Side-chain swaps in a minibinder against transcription termination protein NusB

The target was transcription termination protein NusB from Mycoplasmatota.

Target sequence: MKVKSQRDLRIEIINVIYAAELLNEQINLSDLFNADNDLSNKQFKILENIKSNYDFYKKIIESFLKETWQWNRISPLHRAIMLNATNEFMSQIPPRIVINEAIEITKIYFDDHTYKMINAILESIYKYLINIEVLSRKF

Starting binder sequence: SEEEEFEKAFDKLLKLIEKTKSKEERLEYDEKFYILVKNLLKNGFKKLALKIFKKYAEKAPEIEKMSAFKNLYRKIEKKNAQ

Structure prediction before any mutation:
């Protein structure tokens, strides 16, 4: 059996967020739990945390969007990538890993260089979270 | 009929994906397809949802690699088995 990479696990989480964003619905954890899927308990806990903190993460992301990149106009998949990345910052995953993974995942789905915008937004989010002392630079 | 309008929307979408030039354009059509299937299921057209999903996947097999679409298909199958 092939072991899934950490990137594959991220993509699975992002796909769950993506489906919810696409339909403008909350993440439905009970539907996921009852469905025939390969999500681990750790991935369910991550999704539960994203659902619980959705409004907070959305507000943070929105505060760093350029005027031309409004939340309702950006791709649901870009939104999912940034929601997952913000949760990873809050889970104290090293920022270089968080940003690199988000960029590489963006490149899988988009040829339009929007990964540069994702990079800029996520760097701003991380600096903000450090400046308000939600995060420690040690971690 | 309402079902016929959904089939016409699907046929139009199927023709549009033949013309796609980028990952972004294809993704947009896949997303429209996802929403179409969800609407079919909401309106009780589970047999049509199954039929068009199989037809769309023949033309756009890459959606079977995305877990969002895999999960949608499993839901379609479950509803048709009930």
């Amino acid at each position: 059996m092939k072991v899934k990479s950490q990137r594959d696990l991220r993509i699975e989480i992002i796909n769950v967020i993506y489906a919810a964003e696409l339909l403008n619905e909350q993440i439905n954890l009970s539907d996921l739990f009852n469905a025939d899927n390969d999500l681990s308990n750790k991935q369910f806990k991550i999704l539960e945390n994203i659902k619980s903190n959705y409004d907070f993460y959305k507000k943070i992301i929105e505060s760093f969007l350029k005027e031309t990149w409004q939340w309702n106009r950006i791709s649901p998949l870009h939104r999912a990538i940034m929601l997952n990345a913000t949760n990873e910052f809050m889970s104290q995953i090293p920022p270089r890993i968080v940003i690199n993974e988000a960029i590489e995942i963006t490149k899988i789905y988009f040829d339009d260089h929007t990964y540069k915008m994702i990079n800029a937004i996520l760097e701003s989010i991380y600096k903000y979270l450090i400046n308000i002392e939600v995060l420690s630079r040690k971690f | 009929s309402e079902e016929e309008e959904f089939e016409k929307a699907f046929d139009k979408l199927l023709k549009l994906i033949e013309k796609t030039k980028s990952k972004e354009e294809r993704l947009e059509y896949d997303e429209k397809f996802y929403i179409l299937v969800k609407n079919l299921l909401k309106n009780g057209f589970k047999k049509l949802a199954l039929k068009i999903f199989k037809k769309y996947a023949e033309k756009a097999p890459e959606i079977e690699k995305m877990s969002a679409f895999k999960n949608l298909y499993r839901k379609i199958e479950k509803k048709n088995a009930q």

All structures and changes in binding described here were predicted by computation, and none was confirmed by measurement.

Trial 1. S67Y and R74Y were made in helix 5 of the starting design, the initial running best. S67 had rested against target N15, and R74 had hydrogen-bonded to the backbone of target D36. Due to the paired swaps, the predicted interaction was severely undermined, and both were dropped. Y67 reached target N15, V16 and L32, whereas Y74 found no steady partner. Binder K75 gained a salt bridge to target D31, but binder A68 traded its packing and backbone hydrogen bond with target N15 for contact with target A19. The lost hydrogen bonds may have outweighed the additions, although neither swap was tested alone.

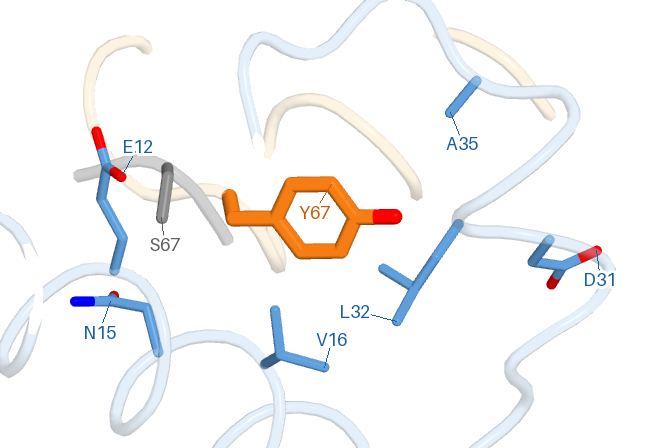
S67Y near target N15, V16 and L32, with the old side chain in gray, the new one in orange and target residues in blue. The close-ups each come from a single predicted structure, whose polar contacts are dashed; the text goes by what most predictions agree on, which may be fewer bonds.

Trial 2. E24D shortened an acidic side chain in helix 2. E24 had contacted target F110, D111 and D112 and hydrogen-bonded to the backbone of both aspartates. In the prediction, variant E24D behaved as a binder roughly equivalent to the running best, and it was not adopted. D24 kept the F110 contact and the bond to D111 but lost that to D112, while binder K23 gained a backbone hydrogen bond to target D111. These changes plausibly cancelled, and either acid left a negative charge beside an acidic target loop.

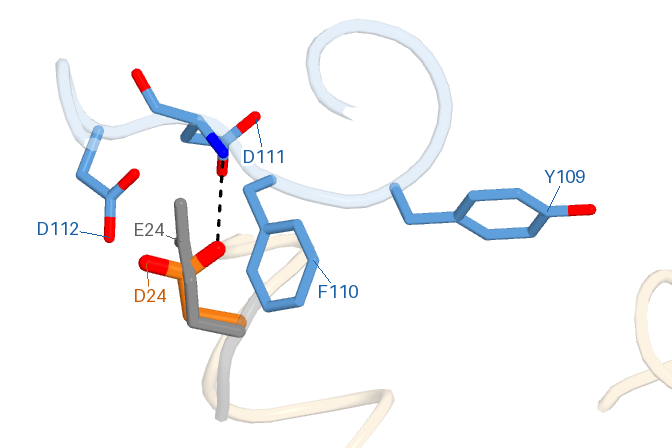
E24D beside target F110, D111 and D112.

Trial 3. Y34F removed the hydroxyl from a helix 2 tyrosine that had lain against target L22 and L23. The binder carrying Y34F was predicted to underperform the running best by a wide margin, and Y34 was retained. The variant could not be placed reliably on the target. Phenylalanine ordinarily suits a leucine surface, so the tyrosine's contacts did not explain the loss.

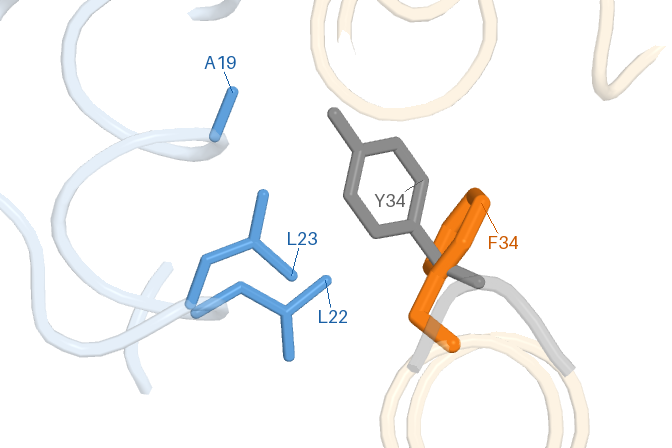
Y34F beside target A19, L22 and L23.

Trial 4. E31D shortened a helix 2 residue that had hydrogen-bonded to target Y18 and packed against target Y18 and L22. In computed binding, the advantage went to the variant, which became the running best. D31 preserved the same contacts. Binder K23 gained a backbone hydrogen bond to target D111, and binder E24 lost its bond to the backbone of target D112. The shorter, less flexible acid may have held the tyrosine hydroxyl at a smaller cost in conformational freedom.

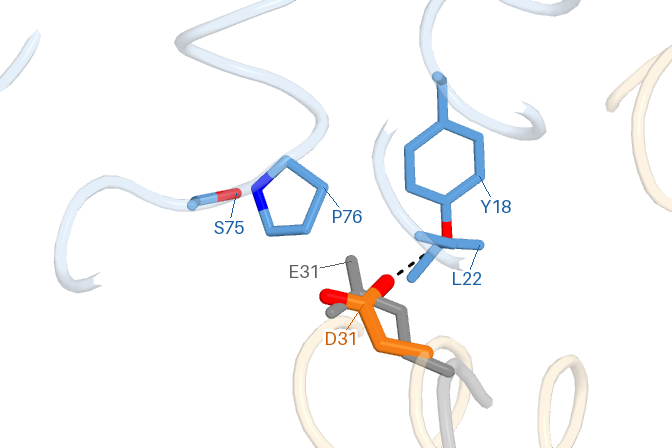
E31D among target Y18, L22, S75 and P76.

Trial 5. S67P was made in helix 5, where the serine now both touched target N15 and formed a backbone hydrogen bond with it. The swap was a predicted gain for binding and joined E31D in the running best. P67 lacked that hydrogen bond but lay against target I11, E12 and N15. Its ring covered more of the target helix and restricted the binder's backbone, either of which could have helped in this design.

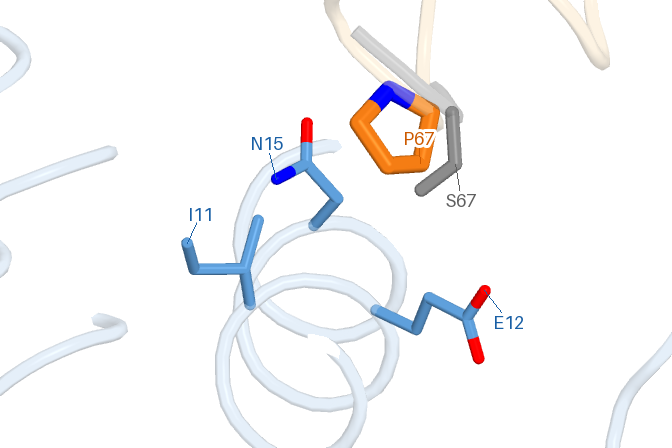
S67P beside target I11, E12 and N15.

Trial 6. K23A in helix 2 was combined with P67N in helix 5. K23 had hydrogen-bonded to the backbone of target I108, contacted target Y109 and D111, and formed a salt bridge with the latter. P67 had covered target I11, E12 and N15. Due to these swaps, the modelled interaction was greatly weakened, and neither was kept. No dependable pose emerged. Alanine cannot supply lysine's reach or charge, and asparagine lacks proline's ring, but the two possible costs could not be separated.

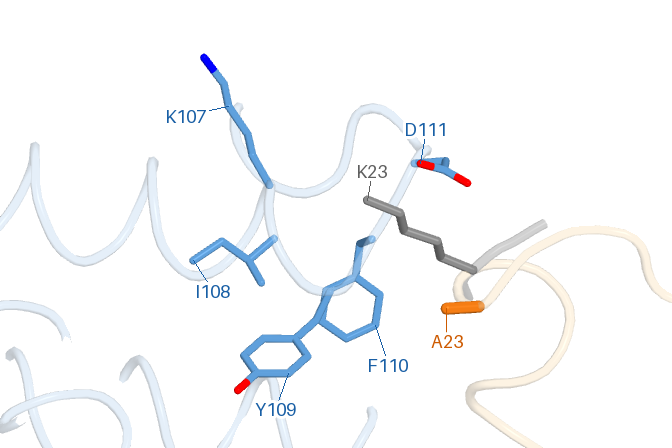
K23A, laid onto the earlier design's pose, near target I108, Y109 and D111.

Trial 7. Y34F was applied to the binder now carrying E31D and S67P, in which Y34 touched target A19 as well as L22 and L23. The variant behaved computationally as a badly compromised binder and was discarded. Its position on the target was again uncertain. The same result in two backgrounds suggested that the hydroxyl mattered, although no target hydrogen bond accounted for it.

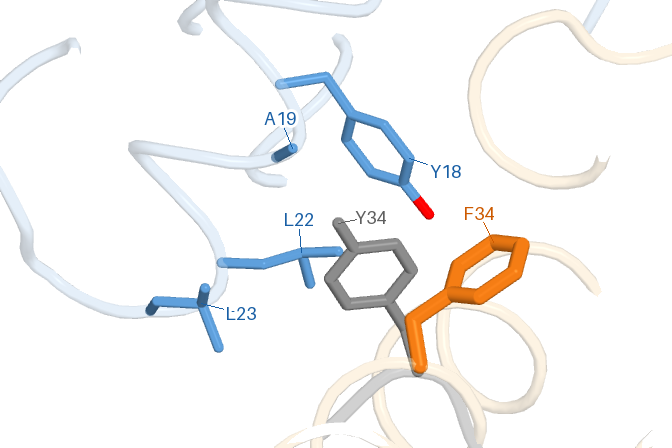
Y34F, laid onto the earlier design's pose, near target Y18, A19, L22 and L23.

Trial 8. I35V and K38T placed smaller side chains on neighboring turns of helix 2. I35 had only grazed target L22 and L23, and K38 had leaned on target L23. The binder carrying both swaps outperformed the running best in predicted binding and replaced it. V35 remained marginal to the interface, and T38 kept the L23 contact. A compact, uncharged threonine may have suited the leucine surface better than lysine, but the contacts were essentially unchanged and neither swap could be credited alone.

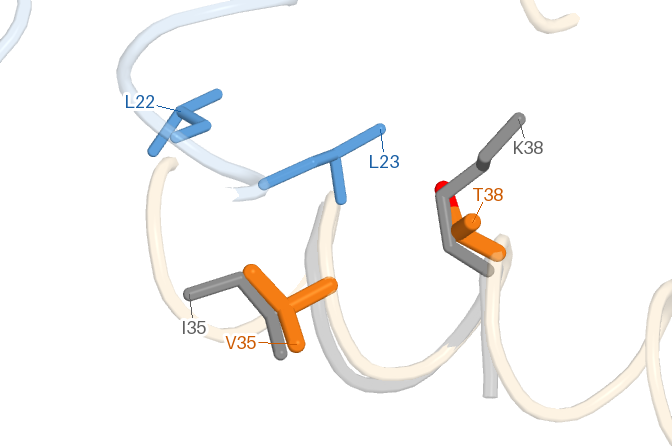
I35V and K38T beside target L22 and L23.

Trial 9. A68Y enlarged a helix 5 alanine that had nestled against target N15 and Y18, with its backbone hydrogen-bonded to N15. In the computed comparison, the advantage lay heavily with the running best, which stood. The variant had no trustworthy placement from which to read contacts. Where the binder's backbone approached the target so closely, there was probably too little room for an aromatic ring.

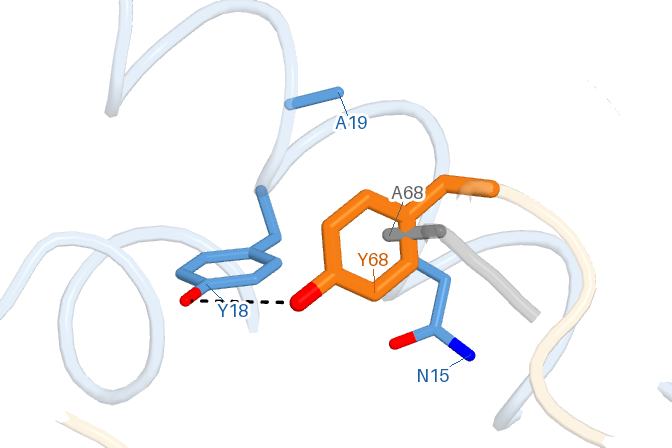
A68Y beside target N15, Y18 and A19.

Trial 10. S22T added a methyl group to a binder loop residue that had just brushed target D111. The swap was predicted to be about binding-neutral and was not carried forward. T22 made similarly faint contact, suggesting that so small a change at the rim had little to act on.

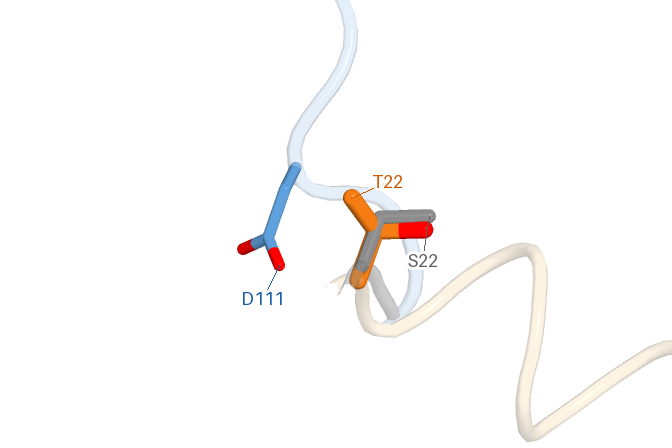
S22T near target D111.

Trial 11. D31L in helix 2 was paired with N71A in helix 5. D31 had hydrogen-bonded to target Y18 and contacted target Y18 and L22, while N71 had scarcely reached target N37. Due to the two swaps, the predicted interaction was sharply undermined, and both were rejected. The binding geometry was unresolved. Leucine's side chain cannot accept a hydrogen bond, as both acids at position 31 could, making D31L the likelier cause without excluding N71A.

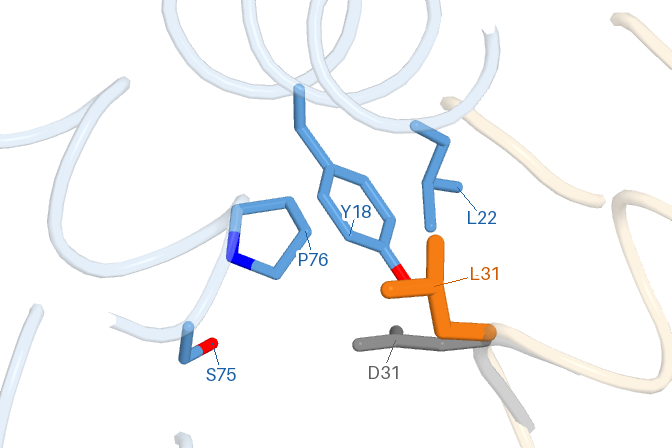
D31L, laid onto the earlier design's pose, among target Y18, L22, S75 and P76.

Trial 12. K23G in helix 2 was paired with A68E in helix 5. K23 had hydrogen-bonded to the backbone of target I108 and, in this running best, lain along target Y109 and F110. A68 had sat against target N15 and Y18, bonded to N15 through its backbone. The variant was modelled as a severely compromised binder and was set aside. No reliable complex was obtained. Glycine removed the lysine side chain and may have loosened the helix, while glutamate may have crowded a tight site; either could have been responsible.

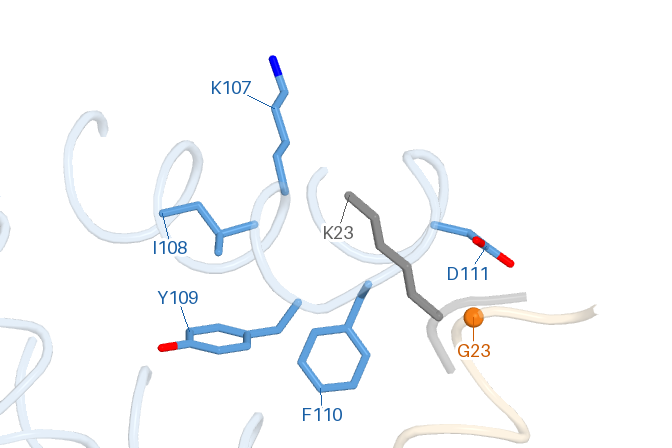
K23G, laid onto the earlier design's pose, near target I108, Y109 and F110.

Trial 13. T38Y put an aromatic ring in helix 2 where threonine had contacted target L23. The binder carrying T38Y approximately matched the running best in predicted binding, and T38 stayed. Y38 still touched L23 and added a hydrogen bond to target E25, but binder K42 lost its salt bridge to that same glutamate. One polar contact appeared to have been exchanged for another.

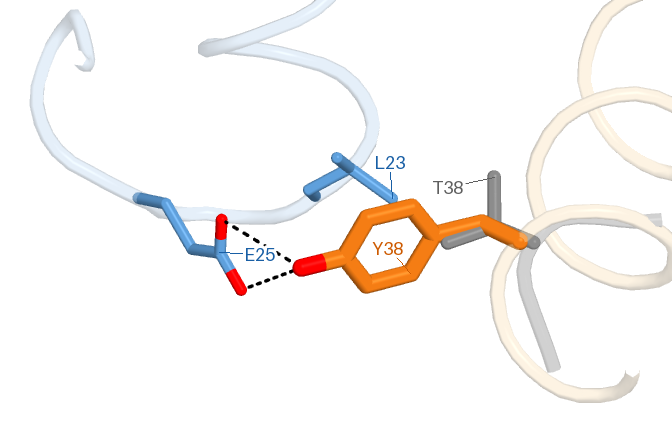
T38Y beside target L23 and E25.

Trial 14. Y34V in helix 2 was made together with P67L in helix 5. Y34 had covered target A19, L22 and L23, and P67 had met target I11, E12 and N15. In expected binding, a large advantage went to the running best, and neither swap was retained. The variant's pose was too uncertain to interpret. Valine lacked both the ring and the hydroxyl of an already sensitive tyrosine, which may have sufficed, although P67L could also have contributed.

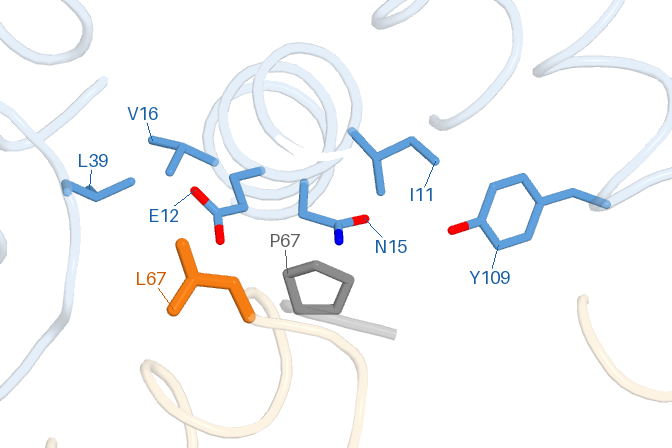
P67L near target I11, E12, N15 and V16.

Trial 15. K42Y replaced the helix 2 lysine that had formed a salt bridge with target E25. The swap was a large predicted loss for binding, and K42 was kept. The binder could not be positioned with confidence, but loss of the charge pair was a plausible cause. The bridge had been dispensable in trial 13, perhaps because binder Y38 engaged target E25 instead and the lysine's charge remained.

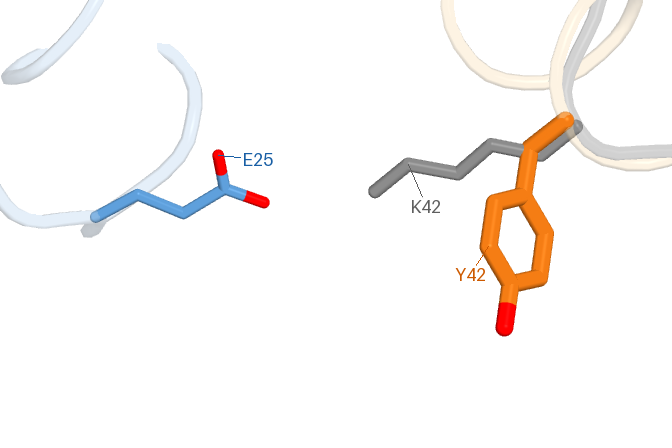
K42Y, laid onto the earlier design's pose, near target E25.

Trial 16. L27W in helix 2 was combined with K78N in helix 5. L27 had packed against target L77 and F110, whereas K78 had only skimmed target N34, A35 and D36. Due to this pair, the computed interaction was strongly undermined, and the running best was unchanged. W27 contacted target Y18, L77 and Y109 but no longer F110, and N78 faintly touched target D36. Tryptophan may have been too bulky for the leucine's hydrophobic site, though removing a positive charge near target D36 could also have mattered.

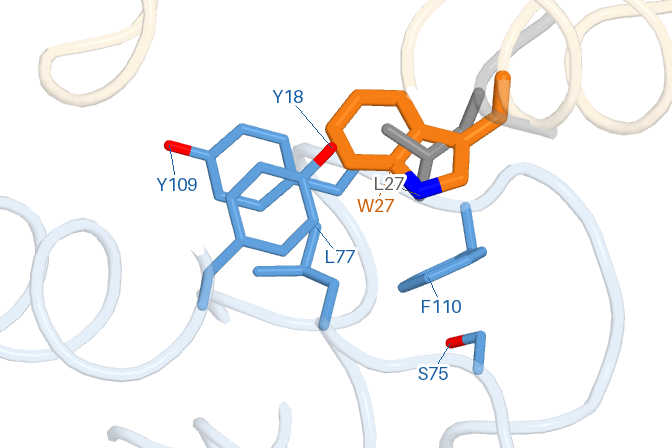
L27W among target Y18, L77, Y109 and F110.

Trial 17. Y34W enlarged the helix 2 aromatic residue that had rested on target A19, L22 and L23. In the prediction, variant Y34W behaved as a much poorer binder, and it was dropped. It yielded no credible pose. Together with the phenylalanine results, this suggested that an aromatic ring alone was insufficient and that the position favored tyrosine's particular shape and hydroxyl.

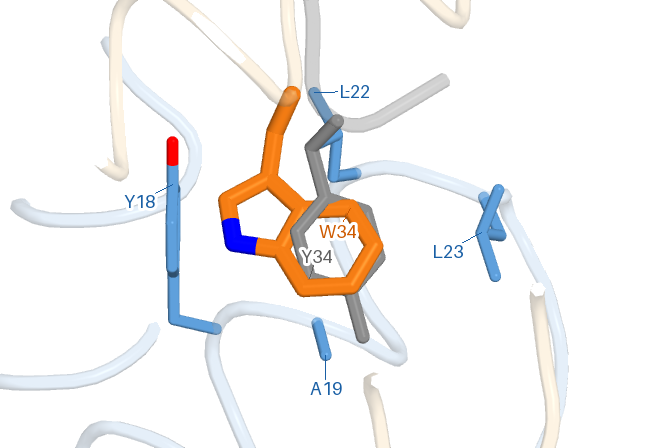
Y34W beside target Y18, A19, L22 and L23.

Trial 18. P67S restored the original serine in helix 5, where proline had contacted target I11, E12 and N15. The binder carrying P67S was predicted to roughly match the running best, so P67 remained. S67 touched target N15 and formed a backbone hydrogen bond with it. Binder F69 gained contact with target Y18, and binder R74 hydrogen-bonded to the backbone of target D36. These contacts may have offset the lost proline packing, and the benefit seen in trial 5 apparently depended on the surrounding sequence.

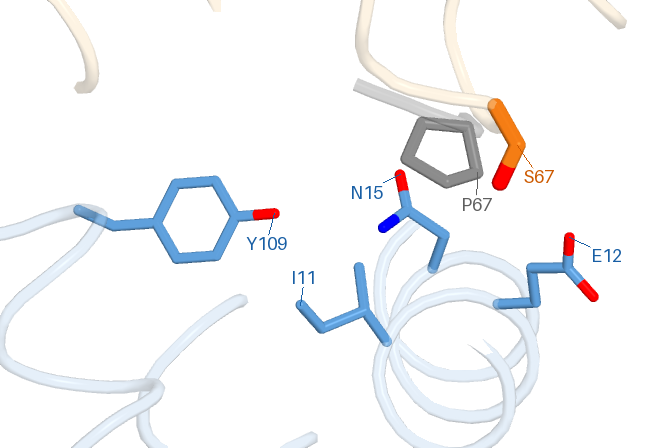
P67S near target I11, E12, N15 and Y109.

The overall best design arose in trial 8 and carried E31D, I35V, K38T and S67P. It was predicted to bind far better than the starting design, and its interface was modelled with confidence.

Final binder sequence: SEEEEFEKAFDKLLKLIEKTKSKEERLEYDDKFYVLVTNLLKNGFKKLALKIFKKYAEKAPEIEKMPAFKNLYRKIEKKNAQ

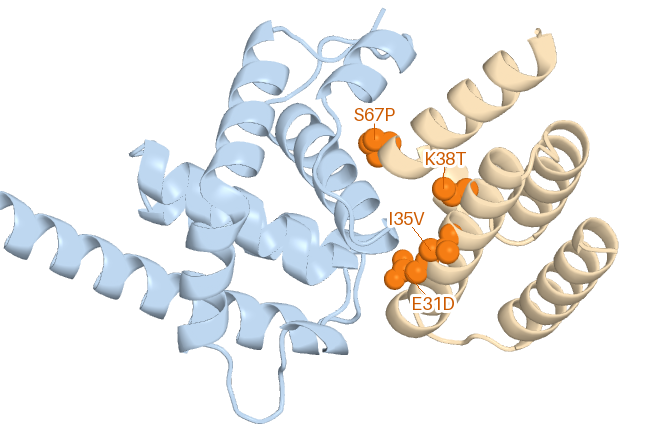
The whole final complex, with the target in pale blue, the binder in pale orange and side chains that differ from the start as orange spheres.

The predictions favored an interface carried largely by binder helix 2. At one end, a long lysine at position 23 reached the backbone of target I108 and lay along target Y109 and F110. Either acid served at 24, and leucine at 27 fitted against target L77 and F110. In the middle, a short hydrogen-bond acceptor at 31 suited target Y18, with aspartate preferred to glutamate, and tyrosine at 34 was strongly preferred against target A19, L22 and L23. Valine at 35 and threonine at 38 were favored as a pair, and lysine at 42 supplied a positive partner for target E25. On helix 5, the predictions favored compact residues around target N15: proline or serine at 67 and alanine at 68.

The swaps most clearly disfavored were replacement of binder Y34, even by another aromatic residue, and tyrosine at 42 or 68. Truncating binder K23, or introducing leucine at 31, tryptophan at 27 or larger residues at 67, was also disfavored, though on evidence from paired swaps only. No trial that introduced a bulky aromatic side chain improved predicted binding, even when it added contacts.